A phenylalanine in a glycine-rich loop marks the site considered here on RelE, the toxin of the gammaproteobacterial RelEB toxin-antitoxin system. Beside the loop lie a strand bearing arginine and tryptophan and a helix rich in acidic residues. The binder is a nanobody, and each chain is numbered sequentially, without an antibody numbering scheme. All structures and outcomes are computational predictions, not experimental measurements.

Target sequence: MKTVIETPTFIKTSRKIWSEEEIEDFIEYISMNSHVGKVITHGKGLRKIRWGGHFLGKRGAGRVIYMNILEDKVVLLLAYKKGKKKTTTPDDLKTLLNELNDD

Starting nanobody: QVQLVESGGGLVQAGGSLRLSCAASGRTISRYNMGWFRQAPGKEREFVAAISSDGDSTYYADSVKGRFTISRDNAKNTVYLQMNSLKPEDTAVYYCAAGGHADDPRRAVPYQYWGQGTQVTVSS

Predicted structure:
């Protein structure tokens, strides 16, 4: 079970998609399943996972961008709906990571 | 947190029927996709059936299609597995599972909450 850290960007973006109860469920899930998300190509260790909605992502599923830090932490960086954010660049990733450090 | 408790298992003769129940507590199951899995001694856990959170989609392992029916009653916070035409090969511990991960229902990964299981034994 890993410590889950929410960045300000994740807090803001996730509430546009999910209820507090659904976010609590996700946090419980990812704390124990942080290696399930797909590694983002050229994402420098960032992962993407689908959450909520119908099986197979057919309806209502959102996406969470996150990373594992050390053996014991998961940092939640961004949430979005399908089609809203199609490409995550190295500069986008750097901006998200800088937000964590400025915390 | 959700706790899941299965019931309805037991000993039944081949050709018979059983109805399993999975009672949830802690949170309502209306947001969860739900599944049934089973594990026989010495074998890996296998998928049996799943139902989407809205009840509109159901999925079955090929070995149980036409014999088993999954259903849900969100008002009672309960999921059911009706098992008809039981065979000795259906003998296993049956587990209820719940989750919010939008992935393949036939895999265990989508499910974050698991019951302790109920034994089903089908005699020849």
């Amino acid at each position: 079970m890993k410590t889950v850290i929410e960045t300000p960007t994740f807090i803001k973006t996730s509430r546009k998609i999910w209820s507090e109860e659904e976010i609590e469920d996700f946090i419980e899930y990812i704390s124990m399943n942080s290696h399930v998300g797909k590694v983002i190509t050229h994402g420098k260790g960032l992962r993407k996972i689908r959450w909520g909605g119908h099986f197979l992502g057919k309806r209502g599923a959102g996406r969470v961008i996150y990373m594992n830090i050390l053996e014991d932490k998961v940092v939640l960086l961004l949430a979005y709906k399908k089609g809203k954010k199609k490409t995550t660049t190295p500069d986008d990733l750097k901006t998200l990571l800088n937000e964590l450090n400025d915390d | 947190q959700v706790q899941l408790v299965e019931s309805g298992g037991g000993l039944v003769q081949a050709g018979g029927s059983l109805r399993l129940s999975c009672a949830a507590s802690g949170r309502t199951i209306s947001r969860y996709n739900m599944g049934w899995f089973r594990q026989a001694p010495g074998k890996e856990r296998e998928f049996v059936a799943a139902i989407s959170s809205d009840g509109d989609s159901t999925y079955y392992a090929d070995s149980v299609k036409g014999r088993f029916t999954i259903s849900r009653d969100n008002a009672k916070n309960t999921v059911y597995l009706q098992m008809n035409s039981l065979k000795p090969e259906d003998t296993a511990v049956y587990y209820c599972a719940a989750g919010g991960h939008a992935d393949d229902p036939r895999r265990a990964v989508p499910y974050q909450y698991w019951g302790q299981g109920t034994q089903v034994t089908v005699s020849s």

In the starting model, nanobody Asn33, Ala50, Ser52, Tyr59, Pro105 and Tyr111 surround the target's Phe55. CDR1 faces the acidic helix, while CDR3 reaches target Tyr29, Arg50 and Trp51. Each variant is made from, and compared with, the best design so far, called the parent.

R31E with D103Y is disfavored by the calculation. In the parent, Arg31 of CDR1 forms a salt bridge with target Glu21, and Asp103 of CDR3 forms one with target Arg50. The variant has no reliable pose. The first mutation would bring like charges together and the second removes a complementary charge, so either could be responsible.

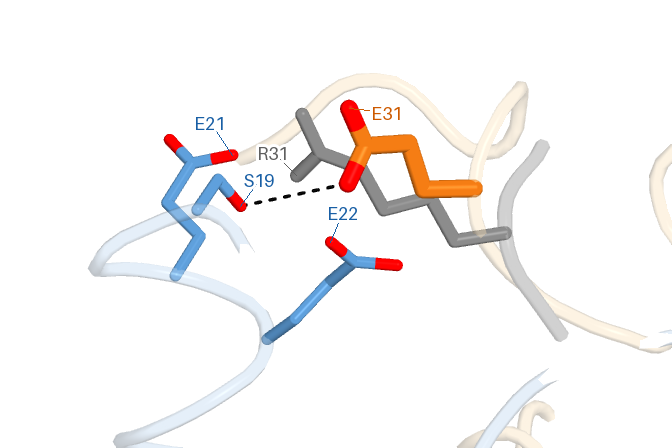
R31E near target Ser19, Glu21 and Glu22, with the old side chain gray, the new one orange and target residues blue. Here and below, any dashes link polar atoms that lie close in one sampled model; the text follows the consensus of the predictions, so the two can differ.

Combining D56T, G100M and P110G increases predicted affinity. Met100 in CDR3 keeps the glycine's backbone hydrogen bond to target Gly52 and adds packing against Glu22, Trp51 and Gly52, plausibly filling vacant space. Nanobody residue 56, in CDR2, only grazes the target before and after, and residue 110 makes no lasting contact. Methionine is the likeliest contributor, though it is not tested alone. All three mutations are carried forward.

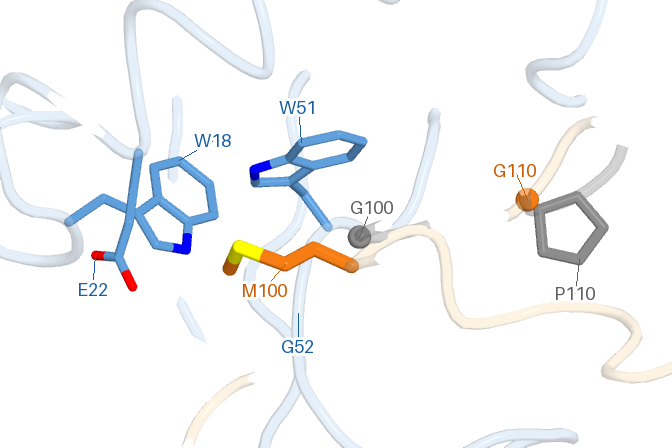
G100M and P110G, shown with target Trp18, Glu22, Trp51 and Gly52.

The calculation favors Y32F together with P105V. In CDR1, Phe32 lacks the hydroxyl that bonded to target Asp25, and in CDR3, Val105 keeps the proline's packing on target Phe55 but loses that on Leu56. These local losses do not explain the gain. It may arise in CDR2, where nanobody Thr56 and Ser57 now hydrogen-bond to target His54 and Ser57 meets Phe55. This variant becomes the parent.

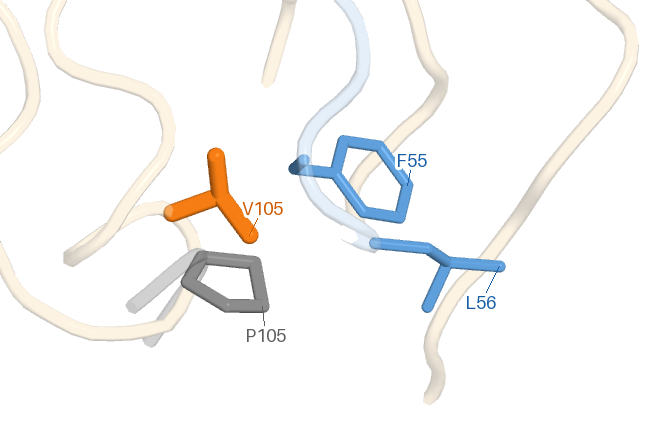
P105V beside target Phe55 and Leu56.

Predicted affinity rises with D103E and D104Q, both in CDR3. The longer Glu103 retains the salt bridge to target Arg50, adds one to Lys38 and packs on Leu56. Residue 104 only brushes target Val36 in either form. Meanwhile, CDR2 trades its hydrogen bonds to target His54 for bonds between nanobody Ser53 and the backbone of target Gly53. Either the acid's longer reach or this rearrangement could help, and both mutations are kept.

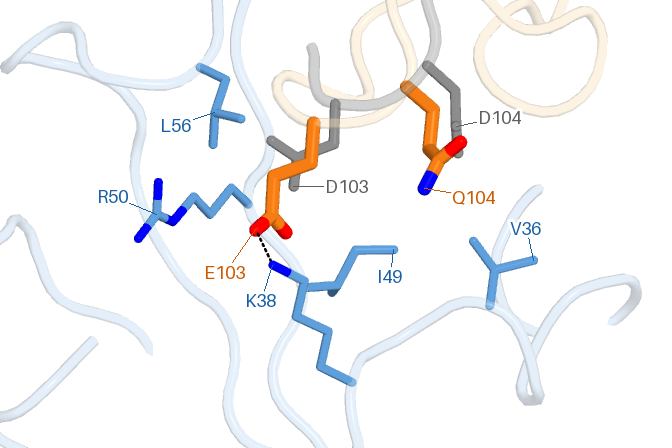
D103E and D104Q with target Val36, Lys38, Ile49, Arg50 and Leu56.

S57M plus M100W is strongly disfavored, and the complex cannot be modelled with confidence. In the parent, nanobody Ser57 rests on target Phe55, and Met100 lies against Glu22, Trp51 and Gly52. A rigid indole may not fit where a flexible methionine does, although the larger side chain at nanobody position 57 may also interfere.

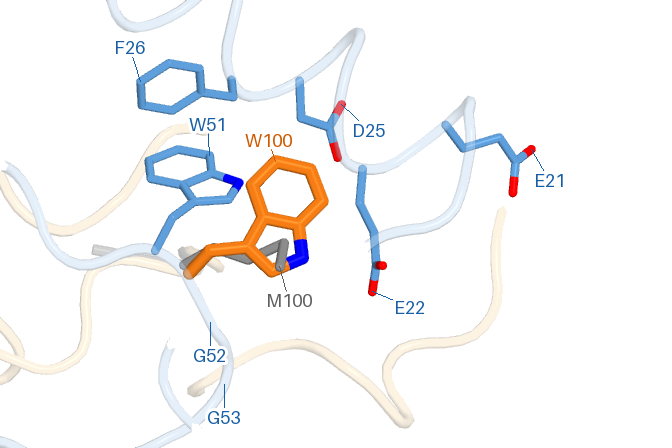
M100W laid onto the parent's pose, among target Glu21, Glu22, Asp25, Phe26, Trp51, Gly52 and Gly53.

With S57Y and Y59F in CDR2, predicted affinity falls sharply. Both new rings pack on target Phe55, as the old side chains did, and Tyr57 also reaches Leu56. However, nanobody Glu103 loses its salt bridges to target Lys38 and Arg50. Extra aromatic contact at the loop seems to come at the expense of charge pairing elsewhere.

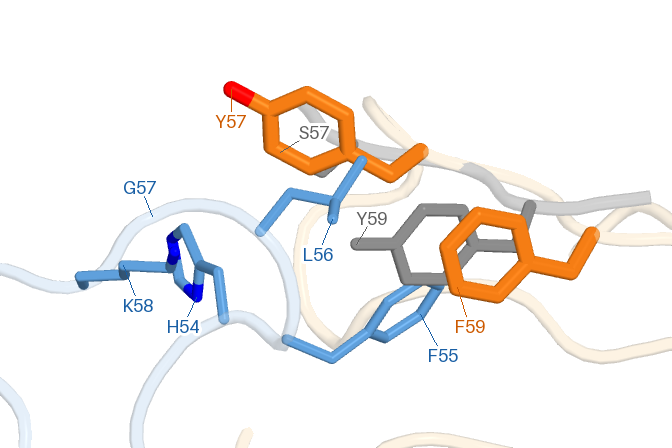
S57Y and Y59F along the target loop from His54 to Lys58.

The combination R31Y, E103Y and V109F is heavily disfavored by the calculation and yields no dependable pose. It removes the salt bridge that Arg31 now makes with target Glu22, as well as those from Glu103 to target Lys38 and Arg50. It also enlarges CDR3 Val109, whose backbone bonds to target Tyr29. Lost charge pairing and added bulk are both plausible causes.

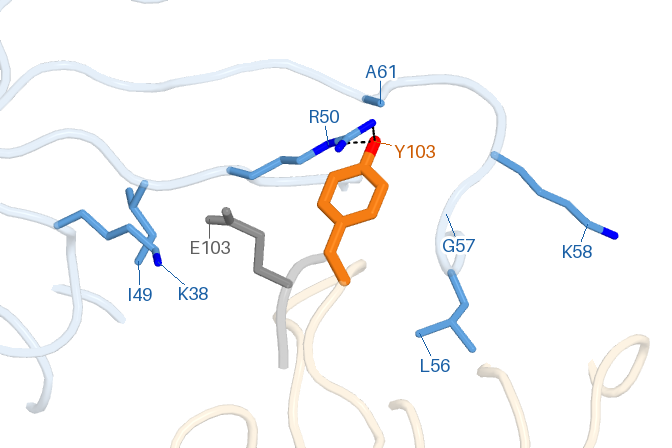
E103Y with target Lys38, Ile49, Arg50, Leu56, Gly57, Lys58 and Ala61.

S52R with E103W produces a large decrease in predicted affinity. The small CDR2 serine against target Phe55 becomes a long cation, and the acid paired with target Lys38 and Arg50 becomes a neutral ring. Binding geometry is uncertain, as in the earlier variants with an aromatic at position 103. This suggests a preference for an acid there, though other mutations accompany each case.

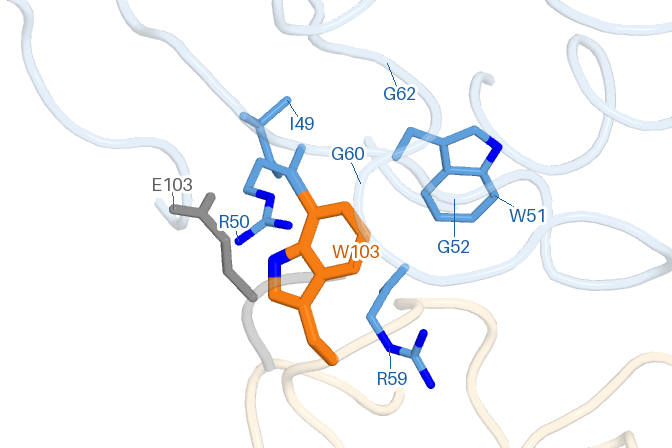
E103W near target Ile49, Arg50, Trp51, Gly52, Arg59, Gly60 and Gly62.

R31K and S53A together are disfavored. Nanobody Lys31 preserves the arginine's packing and salt bridge with target Glu22. Nanobody Ala53 keeps the backbone-to-backbone bond with target Gly53 but cannot supply the serine's side-chain hydrogen bond. The missing hydroxyl is the clearest difference, although lysine may also be an imperfect substitute for arginine.

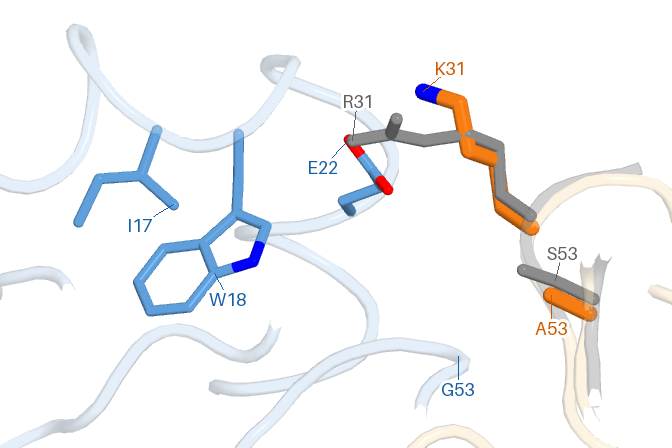
R31K and S53A with target Ile17, Trp18, Glu22 and Gly53.

Introducing S52N, S57Q and Y113N lowers predicted affinity. Both new CDR2 amides still pack on target Phe55. At the end of CDR3, however, Asn113 loses the tyrosine's hydrogen bond to target Asp25, presumably because it is too short, and nanobody Arg31 stops packing on Glu22. The visible losses thus lie along the acidic helix.

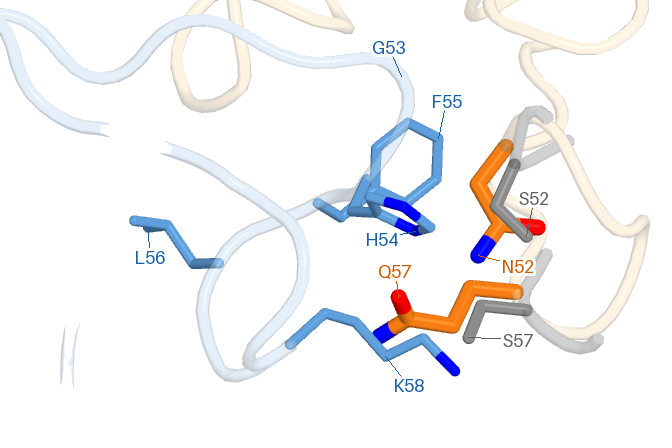
S57Q and S52N beside target Gly53, His54, Phe55, Leu56 and Lys58.

The calculation disfavors S52N paired with Y113T. Here nanobody Asn52 leaves target Phe55 and only skims His54. Thr113 has a hydroxyl but makes no persistent contact, suggesting that bonding to target Asp25 requires tyrosine's reach. Nanobody Arg31 and Gln112 also lose their packing on target Glu22 and Tyr29, respectively.

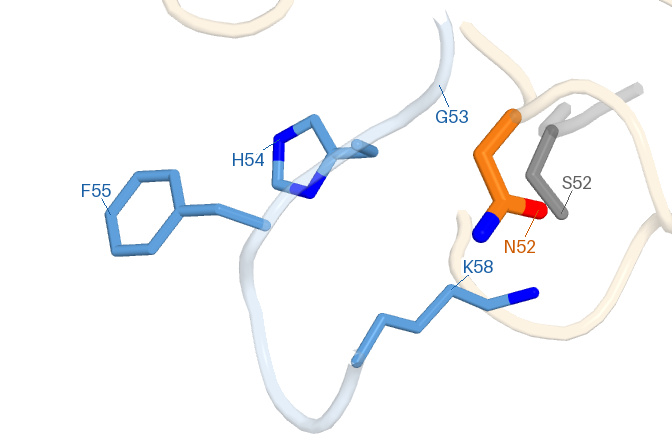
S52N with target Gly53, His54, Phe55 and Lys58.

For S52A with T56N, predicted affinity decreases markedly. Nanobody Ala52 loses the serine's contact with target Phe55, and Asn56 loses the threonine's marginal contact with Lys58. Nanobody Asn33 and Ser53 also stop packing on target Gly53, and Ser53 loses its backbone bond there. Small size alone appears insufficient at position 52, where serine may help to seat CDR2.

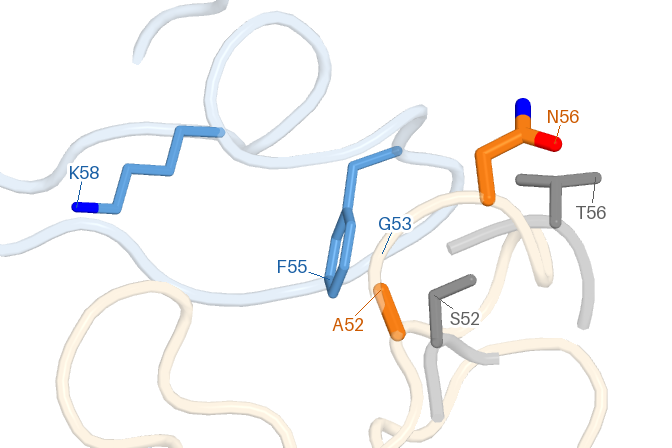
S52A and T56N near target Gly53, Phe55 and Lys58.

R27Y combined with S53L is strongly disfavored, leaving no trustworthy model of the complex. In the parent, CDR1 Arg27 forms salt bridges with target Glu21 and Asp25, while nanobody Ser53 bonds closely to target Gly53. Tyrosine cannot replace the charge, and leucine lacks the hydroxyl and may crowd the loop.

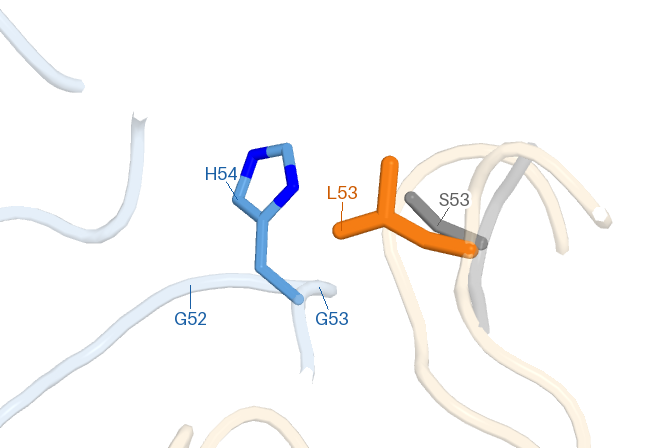
S53L laid onto the parent's pose, beside target Gly52, Gly53 and His54.

Predicted affinity drops with T56G and Y113R. Nanobody Gly56 gives up only a glancing contact with target Lys58. Arg113 gains a salt bridge to target Glu28 but loses the hydrogen bond to Asp25, as the other replacements of Tyr113 do. An exposed ion pair may not compensate for that bond, though glycine could also loosen CDR2.

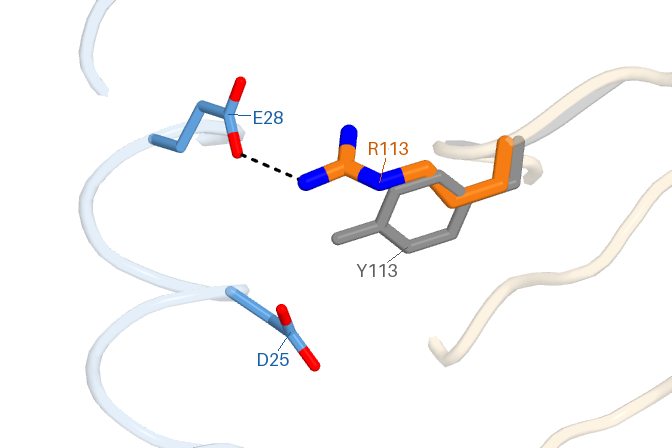
Y113R with target Asp25 and Glu28.

The variant carrying F32Y, A102L and E103D is strongly disfavored by the calculation. Tyr32 regains its hydrogen bond to target Asp25, and Asp103 keeps the salt bridge to Arg50 but loses Lys38. In CDR3, Leu102 extends the alanine's packing on target Arg50 to Trp51, Gly52, Leu56 and Ala61, while losing a backbone bond to Leu56. The pose shifts, and nanobody Asn33 and Ser52 leave target Phe55. The leucine may act as a wedge, gaining local contact while displacing the rest of the interface.

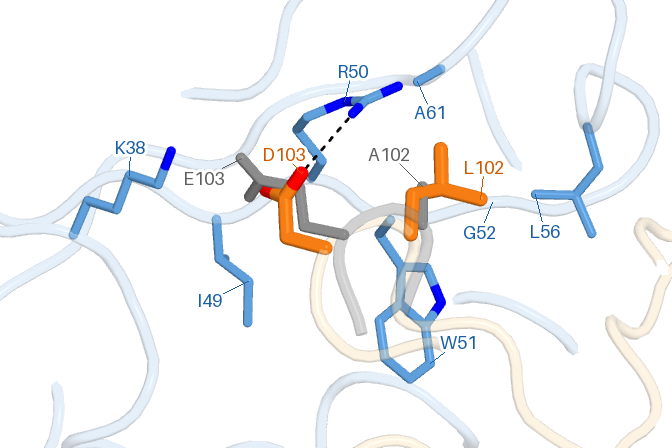
A102L and E103D among target Lys38, Ile49, Arg50, Trp51, Gly52, Leu56 and Ala61.

Y59W with Q104L greatly reduces predicted affinity, and no clear pose emerges. In the parent, nanobody Tyr59 packs on target Phe55, whereas Gln104 scarcely meets Val36. Tryptophan may be too large for the cradle around Phe55, but an effect of leucine on the shape of CDR3 cannot be excluded.

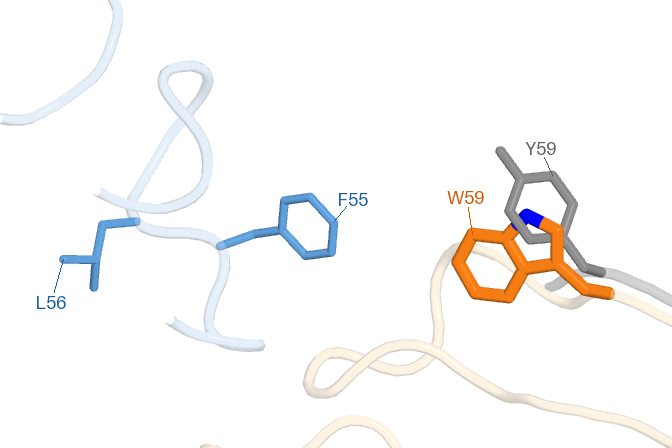
Y59W beside target Phe55 and Leu56.

H101N with E103D is strongly favored by the calculation. In CDR3, Asn101 keeps the histidine's packing on target Tyr29, Ile49 and Trp51, gives up Val36 and adds a hydrogen bond to Tyr29. Asp103 loses target Lys38 and Leu56 but holds Arg50 through both a salt bridge and a hydrogen bond to its backbone. The shorter side chains may let CDR3 settle closer to the strand. Since E103D also appears in a strongly disfavored variant, its effect may depend on context, and neither mutation can be credited alone. Both are retained.

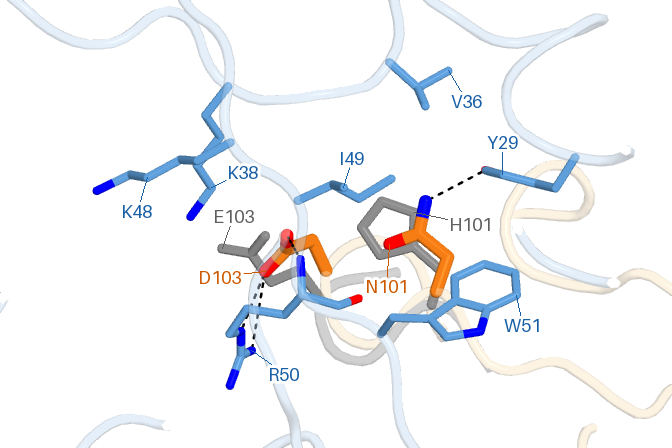
H101N and E103D with target Tyr29, Val36, Lys38, Lys48, Ile49, Arg50 and Trp51.

This last variant is the best overall, with a confidently modelled interface and a predicted affinity well above that of the starting nanobody. It carries Y32F, D56T, G100M, H101N, D104Q, P105V and P110G, with position 103 returned to aspartate.

Final nanobody: QVQLVESGGGLVQAGGSLRLSCAASGRTISRFNMGWFRQAPGKEREFVAAISSDGTSTYYADSVKGRFTISRDNAKNTVYLQMNSLKPEDTAVYYCAAGMNADQVRRAVGYQYWGQGTQVTVSS

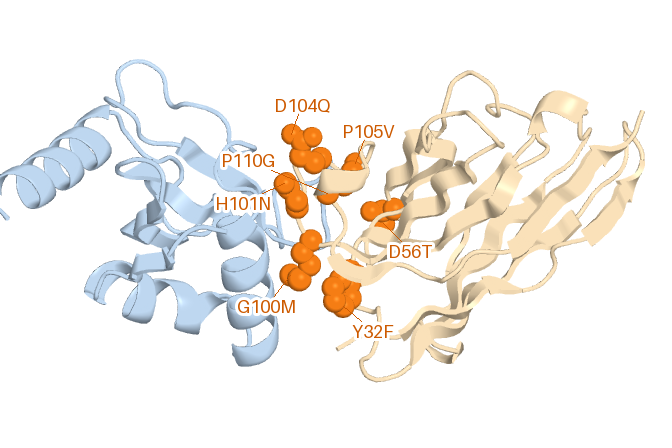
The whole final complex, with the target pale blue, the nanobody pale orange and side chains that differ from the start as orange spheres.

Although the mutations are assessed only in combination, the predictions favor a consistent arrangement. Along the target's strand, they favor a flexible hydrophobic Met100 against Trp51, a compact polar Asn101 bonded to Tyr29, a small Ala102 and an acid at position 103, best as aspartate alongside Asn101, to engage Arg50. Around target Phe55, they favor nanobody Asn33, Ser52, Ser57, Tyr59 and Val105, with the hydroxyl of Ser53 bonded to the backbone of target Gly53. On the acidic helix, they favor nanobody Arg27 and Arg31 opposite Glu21, Glu22 and Asp25, with Tyr113 reaching Asp25.

The calculation argues against removing these complementary charges or hydroxyls, against aromatics at nanobody positions 100 and 103, and against enlarging position 102 or the CDR2 residues that cradle the target loop. Added contacts appear useful only when the nanobody can still engage the loop, strand and helix together.